Researcher: The target is an AbaSI family restriction endonuclease from Morganellaceae. The site is mainly a helix with an adjoining loop and strand.

Target: MSKDDYILRALSKISHKRWEHYIINRIFHRLNDPDLEFVCQQCIRKEGHSGKIYLADLLFPQLKLYLEIDEAHHDSDEAKMADGIRRLDIMEATGFIEKRIPANNTTLDKINHLVDEFILLVRDRKAQQEVK

Starting minibinder: SYFKIIAEALAEIYKLIQRVSEEEGLDQEEQIVLARFGKKLFRKFLKRYEKAKSEEELEEIREELMERFRKKIERVRKKKEERRKRREERRRR

Predicted starting complex, target first:
């Protein structure tokens, strides 16, 4: 059993059914980059007069990028339509790129691979901004 | 079904913006323009979706929406190329 597996099991007893906590902590620990700003649960207001807000799971303002952790999906077509509207609303409000990690019916190994791929993307985007 | 066709059209719009952004390097403003247009176009077509009487009619409406959206993408690509050329001209003083 790896150290990461042991930590995940301990956290699961405290924060039952929350891949989000595990994923964010793994990203923070493995990036280990003090110059990189990120915010959990960032409020994003829809453009116009609606006052509607969305909460982005993890947002990197410097990289114009945010991550959504999809733990449970409503399978109805109405829920899929609402998700499509949300994605366009957030893009219209921010112009940020979305990445998603599916966290429904998944395994620790799959989650770790997806997180590690996301970390490479973050590092690539930061390097691109330093080349001006 | 009605909601299924609508959800698929929205997903296709978003995926197309994301794909073009990655392939062409669209900036933040260009992504905002495409998202705004996609939403505006979708709302304009929504009444036609509500009045459609068959799945064939729904697919025809979806195809027309996507064709108009692809044309908008081409206009954005063209403007991006024009801005790039003007930047190059300024650097050659």
């Amino acid at each position: 059993m790896s150290k990461d597996d042991y930590i995940l099991r301990a956290l699961s007893k405290i924060s039952h059914k929350r891949w989000e906590h595990y994923i964010i902590n793994r990203i923070f620990h493995r990036l280990n980059d003090p110059d990189l700003e990120f915010v959990c649960q960032q409020c994003i207001r829809k453009e116009g007069h609606s006052g509607k807000i969305y909460l982005a799971d993890l947002l990197f303002p410097q990289l114009k990028l945010y991550l959504e952790i999809d733990e449970a999906h409503h399978d109805s077509d109405e829920a899929k339509m609402a998700d499509g509207i949300r994605r366009l609303d957030i893009m219209e409000a921010t112009g940020f790129i979305e990445k998603r990690i599916p966290a429904n019916n998944t395994t620790l190994d799959k989650i770790n691979h997806l997180v590690d791929e996301f970390i490479l993307l973050v590092r690539d985007r930061k390097a691109q901004q330093e080349v001006k | 079904s009605y909601f299924k066709i609508i959800a698929e059209a929205l997903a296709e719009i978003y995926k197309l913006i994301q794909r073009v952004s990655e392939e062409e390097g669209l900036d933040q403003e260009e992504q905002i323009v495409l998202a705004r247009f996609g939403k505006k176009l979708f709302r304009k077509f929504l009444k036609r979706y509500e009045k459609a009487k068959s799945e064939e009619e729904l697919e025809e409406i979806r195809e027309e929406l996507m064709e108009r959206f692809r044309k908008k993408i081409e206009r954005v690509r063209k403007k991006k190329e024009e801005r790039r050329k003007r930047r190059e001209e300024r650097r050659r003083r």

Modeller: All structures and outcomes here are computed, not measured. Residues we number 46 or higher are the target's, and the rest are the binder's. Each mutant builds on the incumbent, the best design so far, and replaces it only by improving on it.

Researcher: At the binder's N-terminus, S1 hydrogen-bonds to target D77 and K4 rests against it. Does S1N+K4N leave binding intact?

Modeller: Yes, predicted binding is essentially untouched. N1 only grazes D77, but a backbone hydrogen bond from N4 may compensate.

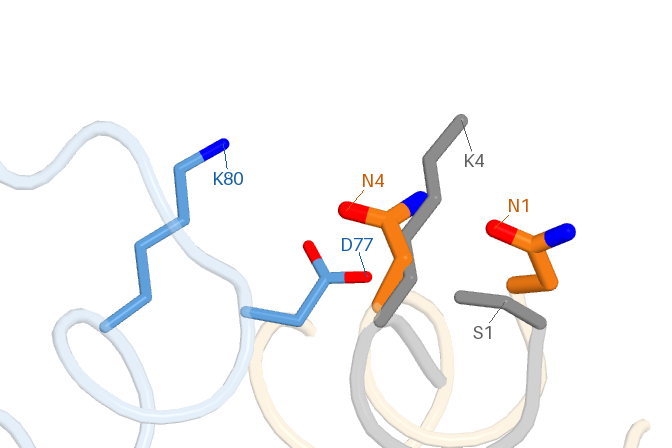
S1N+K4N beside target D77 and K80, with old side chains gray, new ones orange and target residues blue. In every panel, a dashed line is a polar contact in that particular model; the text goes by what most predictions agree on, which may be fewer bonds.

Researcher: E22, in the first helix, forms a salt bridge with target K99, as R36, in the second, does with E92. Would E22I+R36K hurt?

Modeller: No, likely no real effect. I22 meets I97 and K36 still touches E92. Both bridges disappear, so neither seems essential.

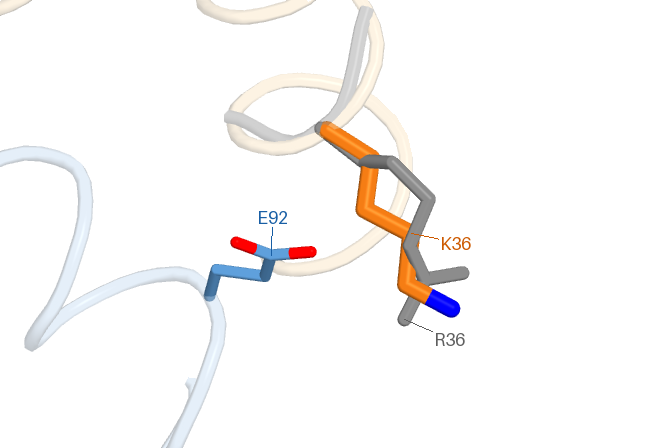
R36K beside target E92.

Researcher: Q31, in the second helix, lies against target M91 and I97, while R36 pairs with E92. With Q31W+R36H, does binding go down?

Modeller: Yes, it is predicted to drop sharply. W31 adds contacts with G95 and F96, and H36 hydrogen-bonds to E92. These contacts don't explain the loss.

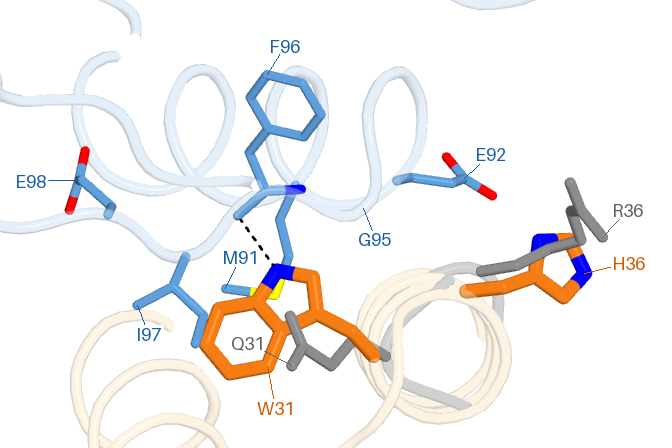
Q31W+R36H beside target M91, E92, F96 and I97.

Researcher: F3 touches target M81, and I32 touches E92, T94 and G95. Which direction does binding move with F3L+I32K?

Modeller: Upward, in the prediction, making this the incumbent. L3 reaches D77 and E78 as well as M81. K32 keeps the same neighbours, and its charge may suit acidic E92. Either substitution could be responsible.

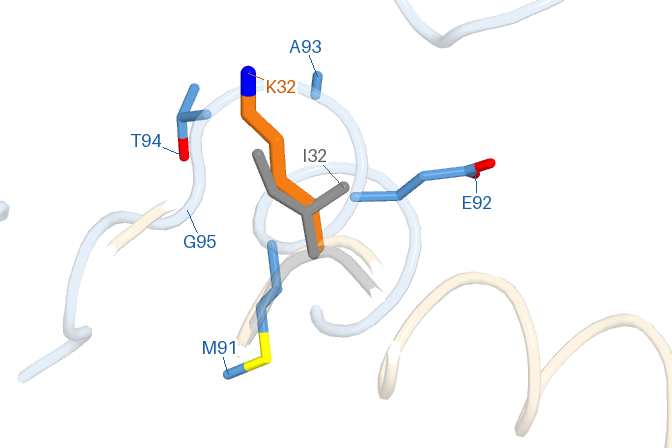
I32K beside target E92, T94 and G95.

Researcher: R36 pairs with target E92, while K39 bridges D89 and E92 and leans on L88. Up, down or flat after R36H+K39Y?

Modeller: Down, by the prediction. H36 hydrogen-bonds to E92, but Y39 only skims the patch. Losing positive charge beside these acids probably costs.

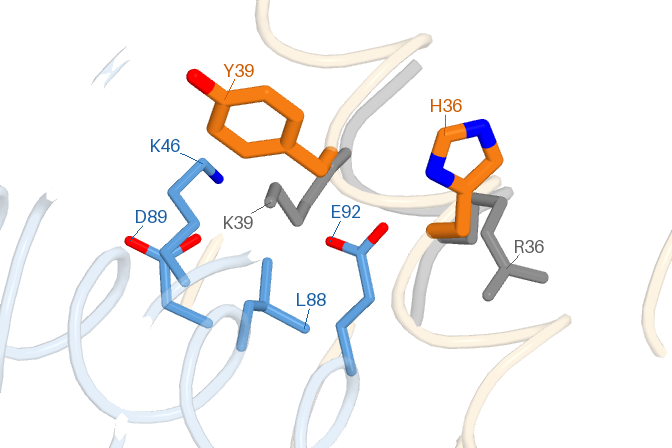
R36H+K39Y beside target L88, D89 and E92.

Researcher: A35 sits against target M91 and E92, and R43 has no lasting contact. Will A35L+R43K bind worse?

Modeller: Yes, it is expected to bind far worse. K43 stays uninvolved, while L35 adds L88, I13 loses it and Q28 shifts. Leucine may be too large for this close approach.

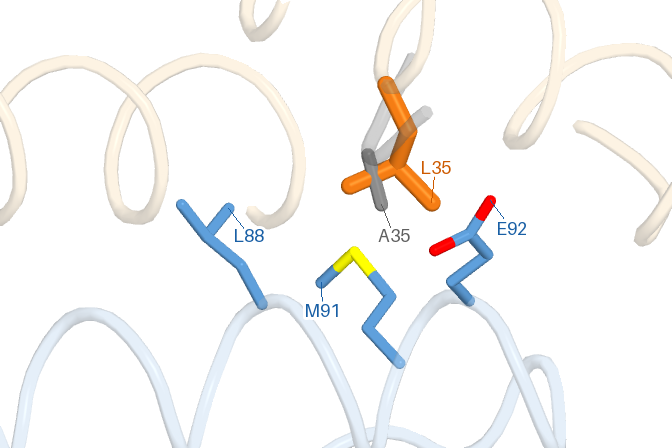
A35L beside target L88, M91 and E92.

Researcher: K4 touches target D77, and K39 bridges D89 and E92. Does K4H+K39V leave binding intact?

Modeller: No, it impairs predicted binding. H4 makes a backbone hydrogen bond to D77, but short, neutral V39 hardly reaches the acids. The missing bridges are the likely cause.

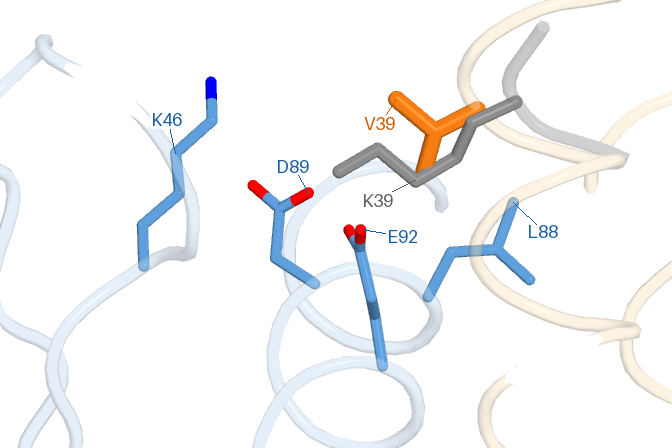
K39V beside target L88, D89 and E92.

Researcher: In the first helix, L10 covers target M81 and G84, and I13 meets L88. Would L10A+I13G hurt?

Modeller: Yes, it's predicted to hurt badly. A10 keeps only G84, and G13 loses contact. Less hydrophobic surface is probably buried, and glycine may also loosen the helix.

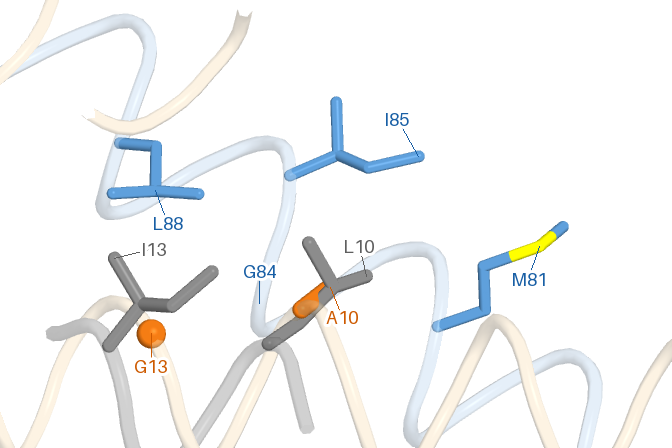
L10A+I13G beside target M81, G84 and L88.

Researcher: Y14 lies on target R87, L88 and M91, and Q31 on M91, G95 and I97. If I introduce Y14W+Q31R, does binding go down?

Modeller: No, predicted binding goes up, and this becomes the incumbent. W14 trades M91 for E98. R31 keeps those neighbours and hydrogen-bonds to the G95 backbone, which may outweigh repulsion from nearby target R125.

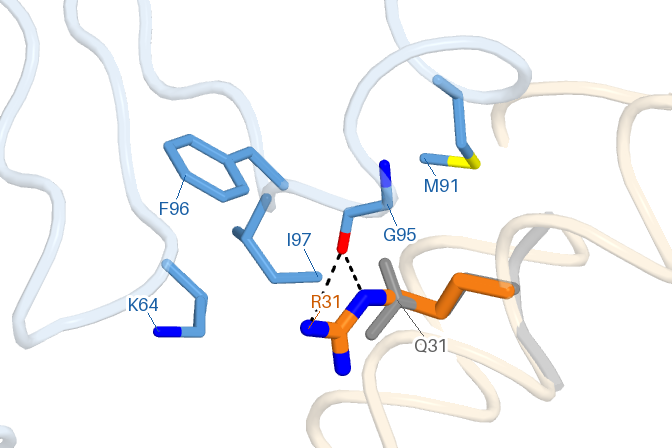
Q31R beside target M91, G95 and I97.

Researcher: I17 touches target M91. Q28 touches K64 and G95 and hydrogen-bonds to the T94 backbone. Which way does binding move with I17Y+Q28N?

Modeller: Steeply downward, as modelled. N28 keeps the bond but loses G95. Y17 still meets M91, though A7, I13 and Q18 lose contacts, suggesting the ring disturbs the first helix's fit.

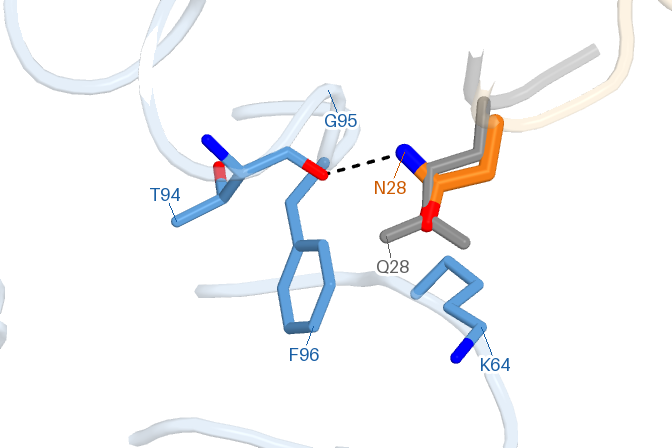
Q28N beside target K64, T94 and G95.

Researcher: I17 and Q18 both touch target M91, and Q18 also meets I97 and bonds to the E98 backbone. Up, down or flat after I17W+Q18N?

Modeller: Far down, in the prediction. W17 adds G95, N18 merely brushes I97 and E98, and R31 loses M91. Crowding at position 17 is again plausible, though not isolated.

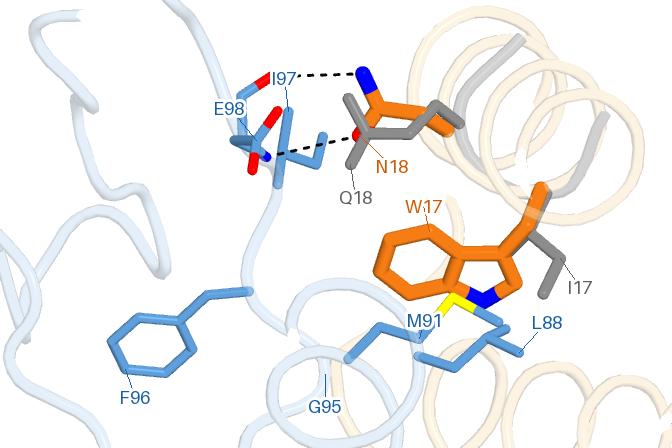
I17W+Q18N beside target M91, G95, I97 and E98.

Researcher: R31 touches target M91 and I97 and bonds to G95, while R36 pairs with E92. Is R31E+R36K going to bind worse?

Modeller: Yes, worse is the prediction. E31 retains only a G95 contact, without the bond, and K36 touches E92 without bridging. Since R36K was tolerated earlier, losing R31 probably matters more.

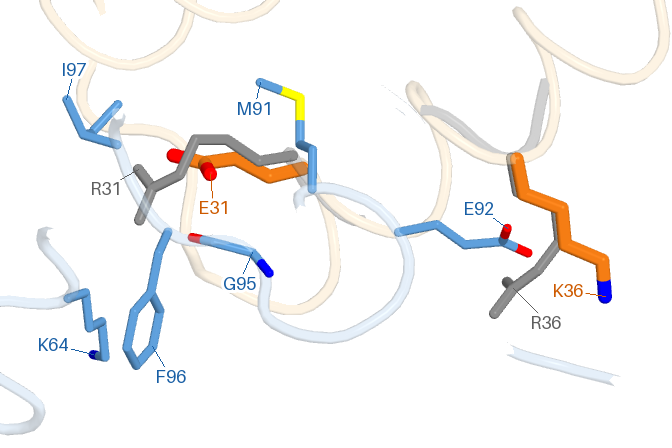
R31E+R36K beside target M91, E92 and G95.

Researcher: S21 grazes target I97, and Q28 contacts K64, T94 and G95. Does S21L+Q28E leave binding intact?

Modeller: No, it severely impairs predicted binding. L21 brushes M91, E28 loses the T94 bond, and Q18 loses much of its hold. Leucine's bulk or glutamate's charge could be responsible.

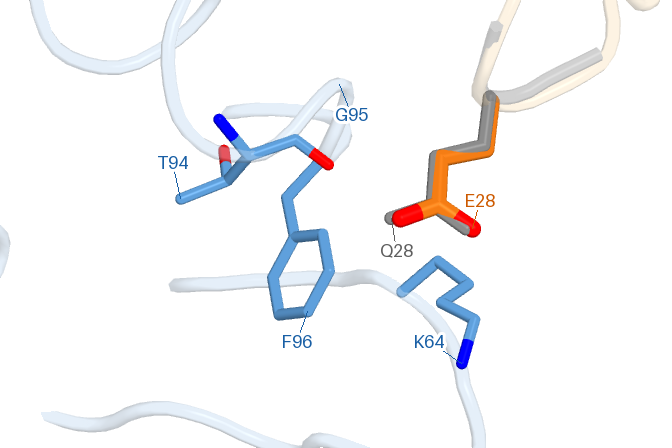
Q28E beside target K64, T94 and G95.

Researcher: K32 lies against target E92, T94 and G95, and K39 bridges D89 and E92. Would K32L+K39V hurt?

Modeller: Yes, it's predicted to hurt. L32 loses T94, V39 touches L88 and E92 without bridging, and R36's bridge goes too. Hydrophobic replacements seem poorly suited to this acidic patch.

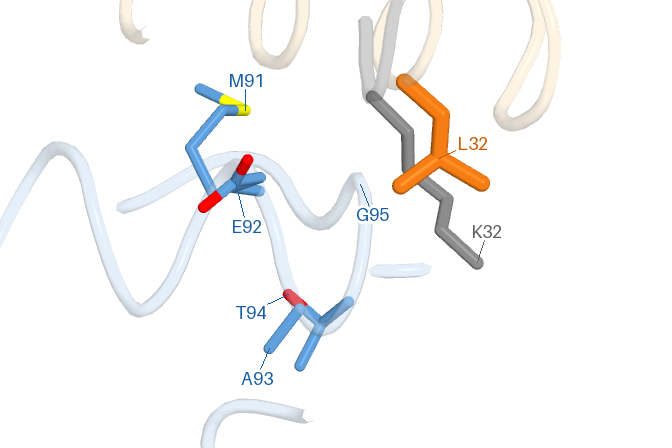
K32L beside target E92, T94 and G95.

Researcher: Q18 and Q28 hydrogen-bond to the target backbone at E98 and T94, respectively. With Q18I+Q28F, does binding go down?

Modeller: No, it is expected to hold steady. I18 skims M91 and I97, and F28 rests on K64 and G95. Both bonds seem dispensable, so their loss alone is unlikely to explain earlier drops.

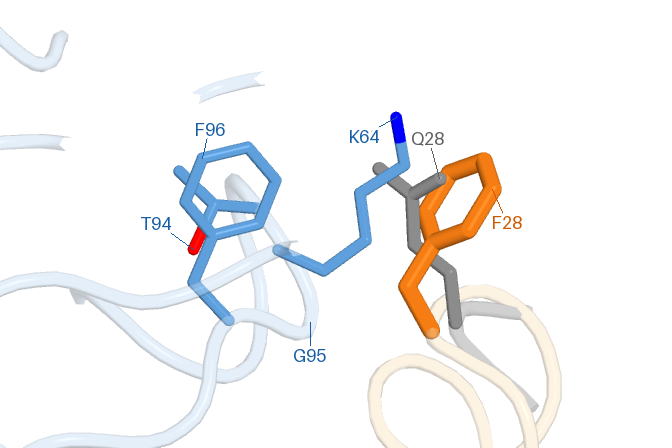
Q28F beside target K64 and G95.

Researcher: L3 touches target D77 and E78, and K32 touches E92, T94 and G95. Where does binding move with L3Y+K32L?

Modeller: Sharply downward, as computed. Y3 adds M81, but L32 makes only glancing contact and R36 again loses its bridge. That suggests lysine matters at 32, though tyrosine may contribute to the drop.

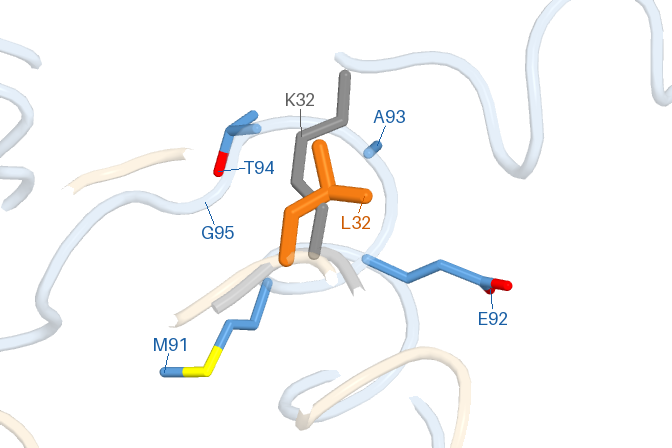
K32L beside target M91, E92 and G95.

Researcher: A7 sits against target K80 and M81, and R36 pairs with E92. Up, down or flat after A7L+R36L?

Modeller: Flat, by the prediction. L7 adds D77, and L36 still touches E92. Position 7 apparently has room, and R36's bridge again looks optional.

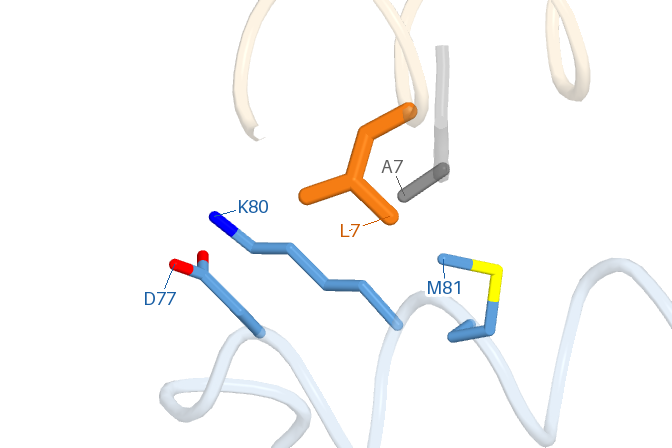
A7L beside target D77, K80 and M81.

Researcher: I17 rests on target M91, and R36 bridges to E92. Will I17L+R36K bind worse?

Modeller: No, it is expected to bind about equally. L17 lightly touches L88 and M91, and K36 stays against E92. Leucine may avoid the crowding suspected with rings.

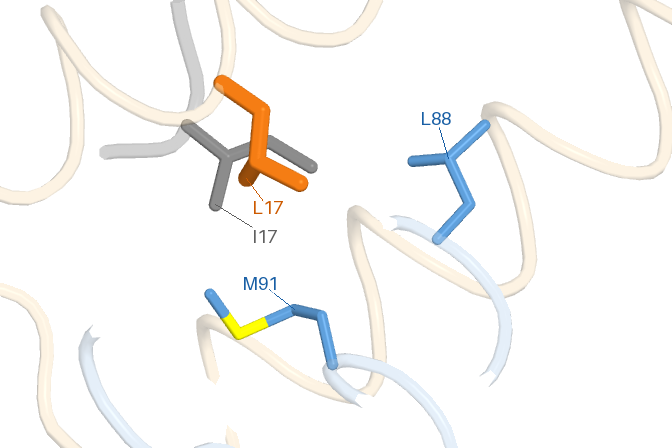
I17L beside target L88 and M91.

Researcher: W14 contacts target R87, L88 and E98, and S21 grazes I97. Does W14Y+S21N leave binding intact?

Modeller: Yes, predicted binding is essentially unchanged. Y14 swaps E98 for M91, and N21 settles against I97. Either ring seems adequate, hinting that R31 drove the earlier gain.

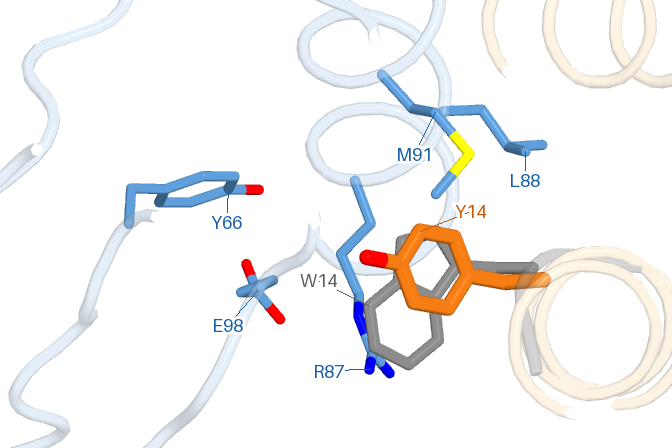
W14Y beside target R87, L88, M91 and E98.

Researcher: Which design comes out best?

Modeller: The incumbent carrying F3L+Y14W+Q31R+I32K, which has a confidently modelled interface and better predicted binding than the start.

Its sequence is: SYLKIIAEALAEIWKLIQRVSEEEGLDQEERKVLARFGKKLFRKFLKRYEKAKSEEELEEIREELMERFRKKIERVRKKKEERRKRREERRRR

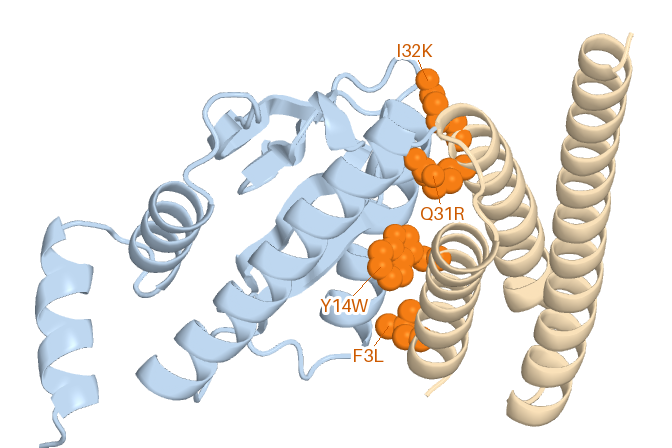
The final complex, with the target pale blue, the binder pale orange and substituted side chains as orange spheres.

Researcher: What does this target want from a binder?

Modeller: The predictions favor a hydrophobic face against target M81, L88 and M91: aliphatic side chains at binder positions 10, 13 and 17, an aromatic ring at 14, and small alanine at 35. Around it, they favor arginine at 31 reaching the G95 backbone, lysines at 32 and 39 by the acidic D89 and E92 patch, and leucine at 3. Positions 1, 4, 7, 22 and 36 look more forgiving.

They argue against rings at 17, bulk at 35, trimming 10 and 13 together, tryptophan or glutamate at 31, and removing the charge at 32 or 39. Because the substitutions come in pairs, each single-position preference remains an inference.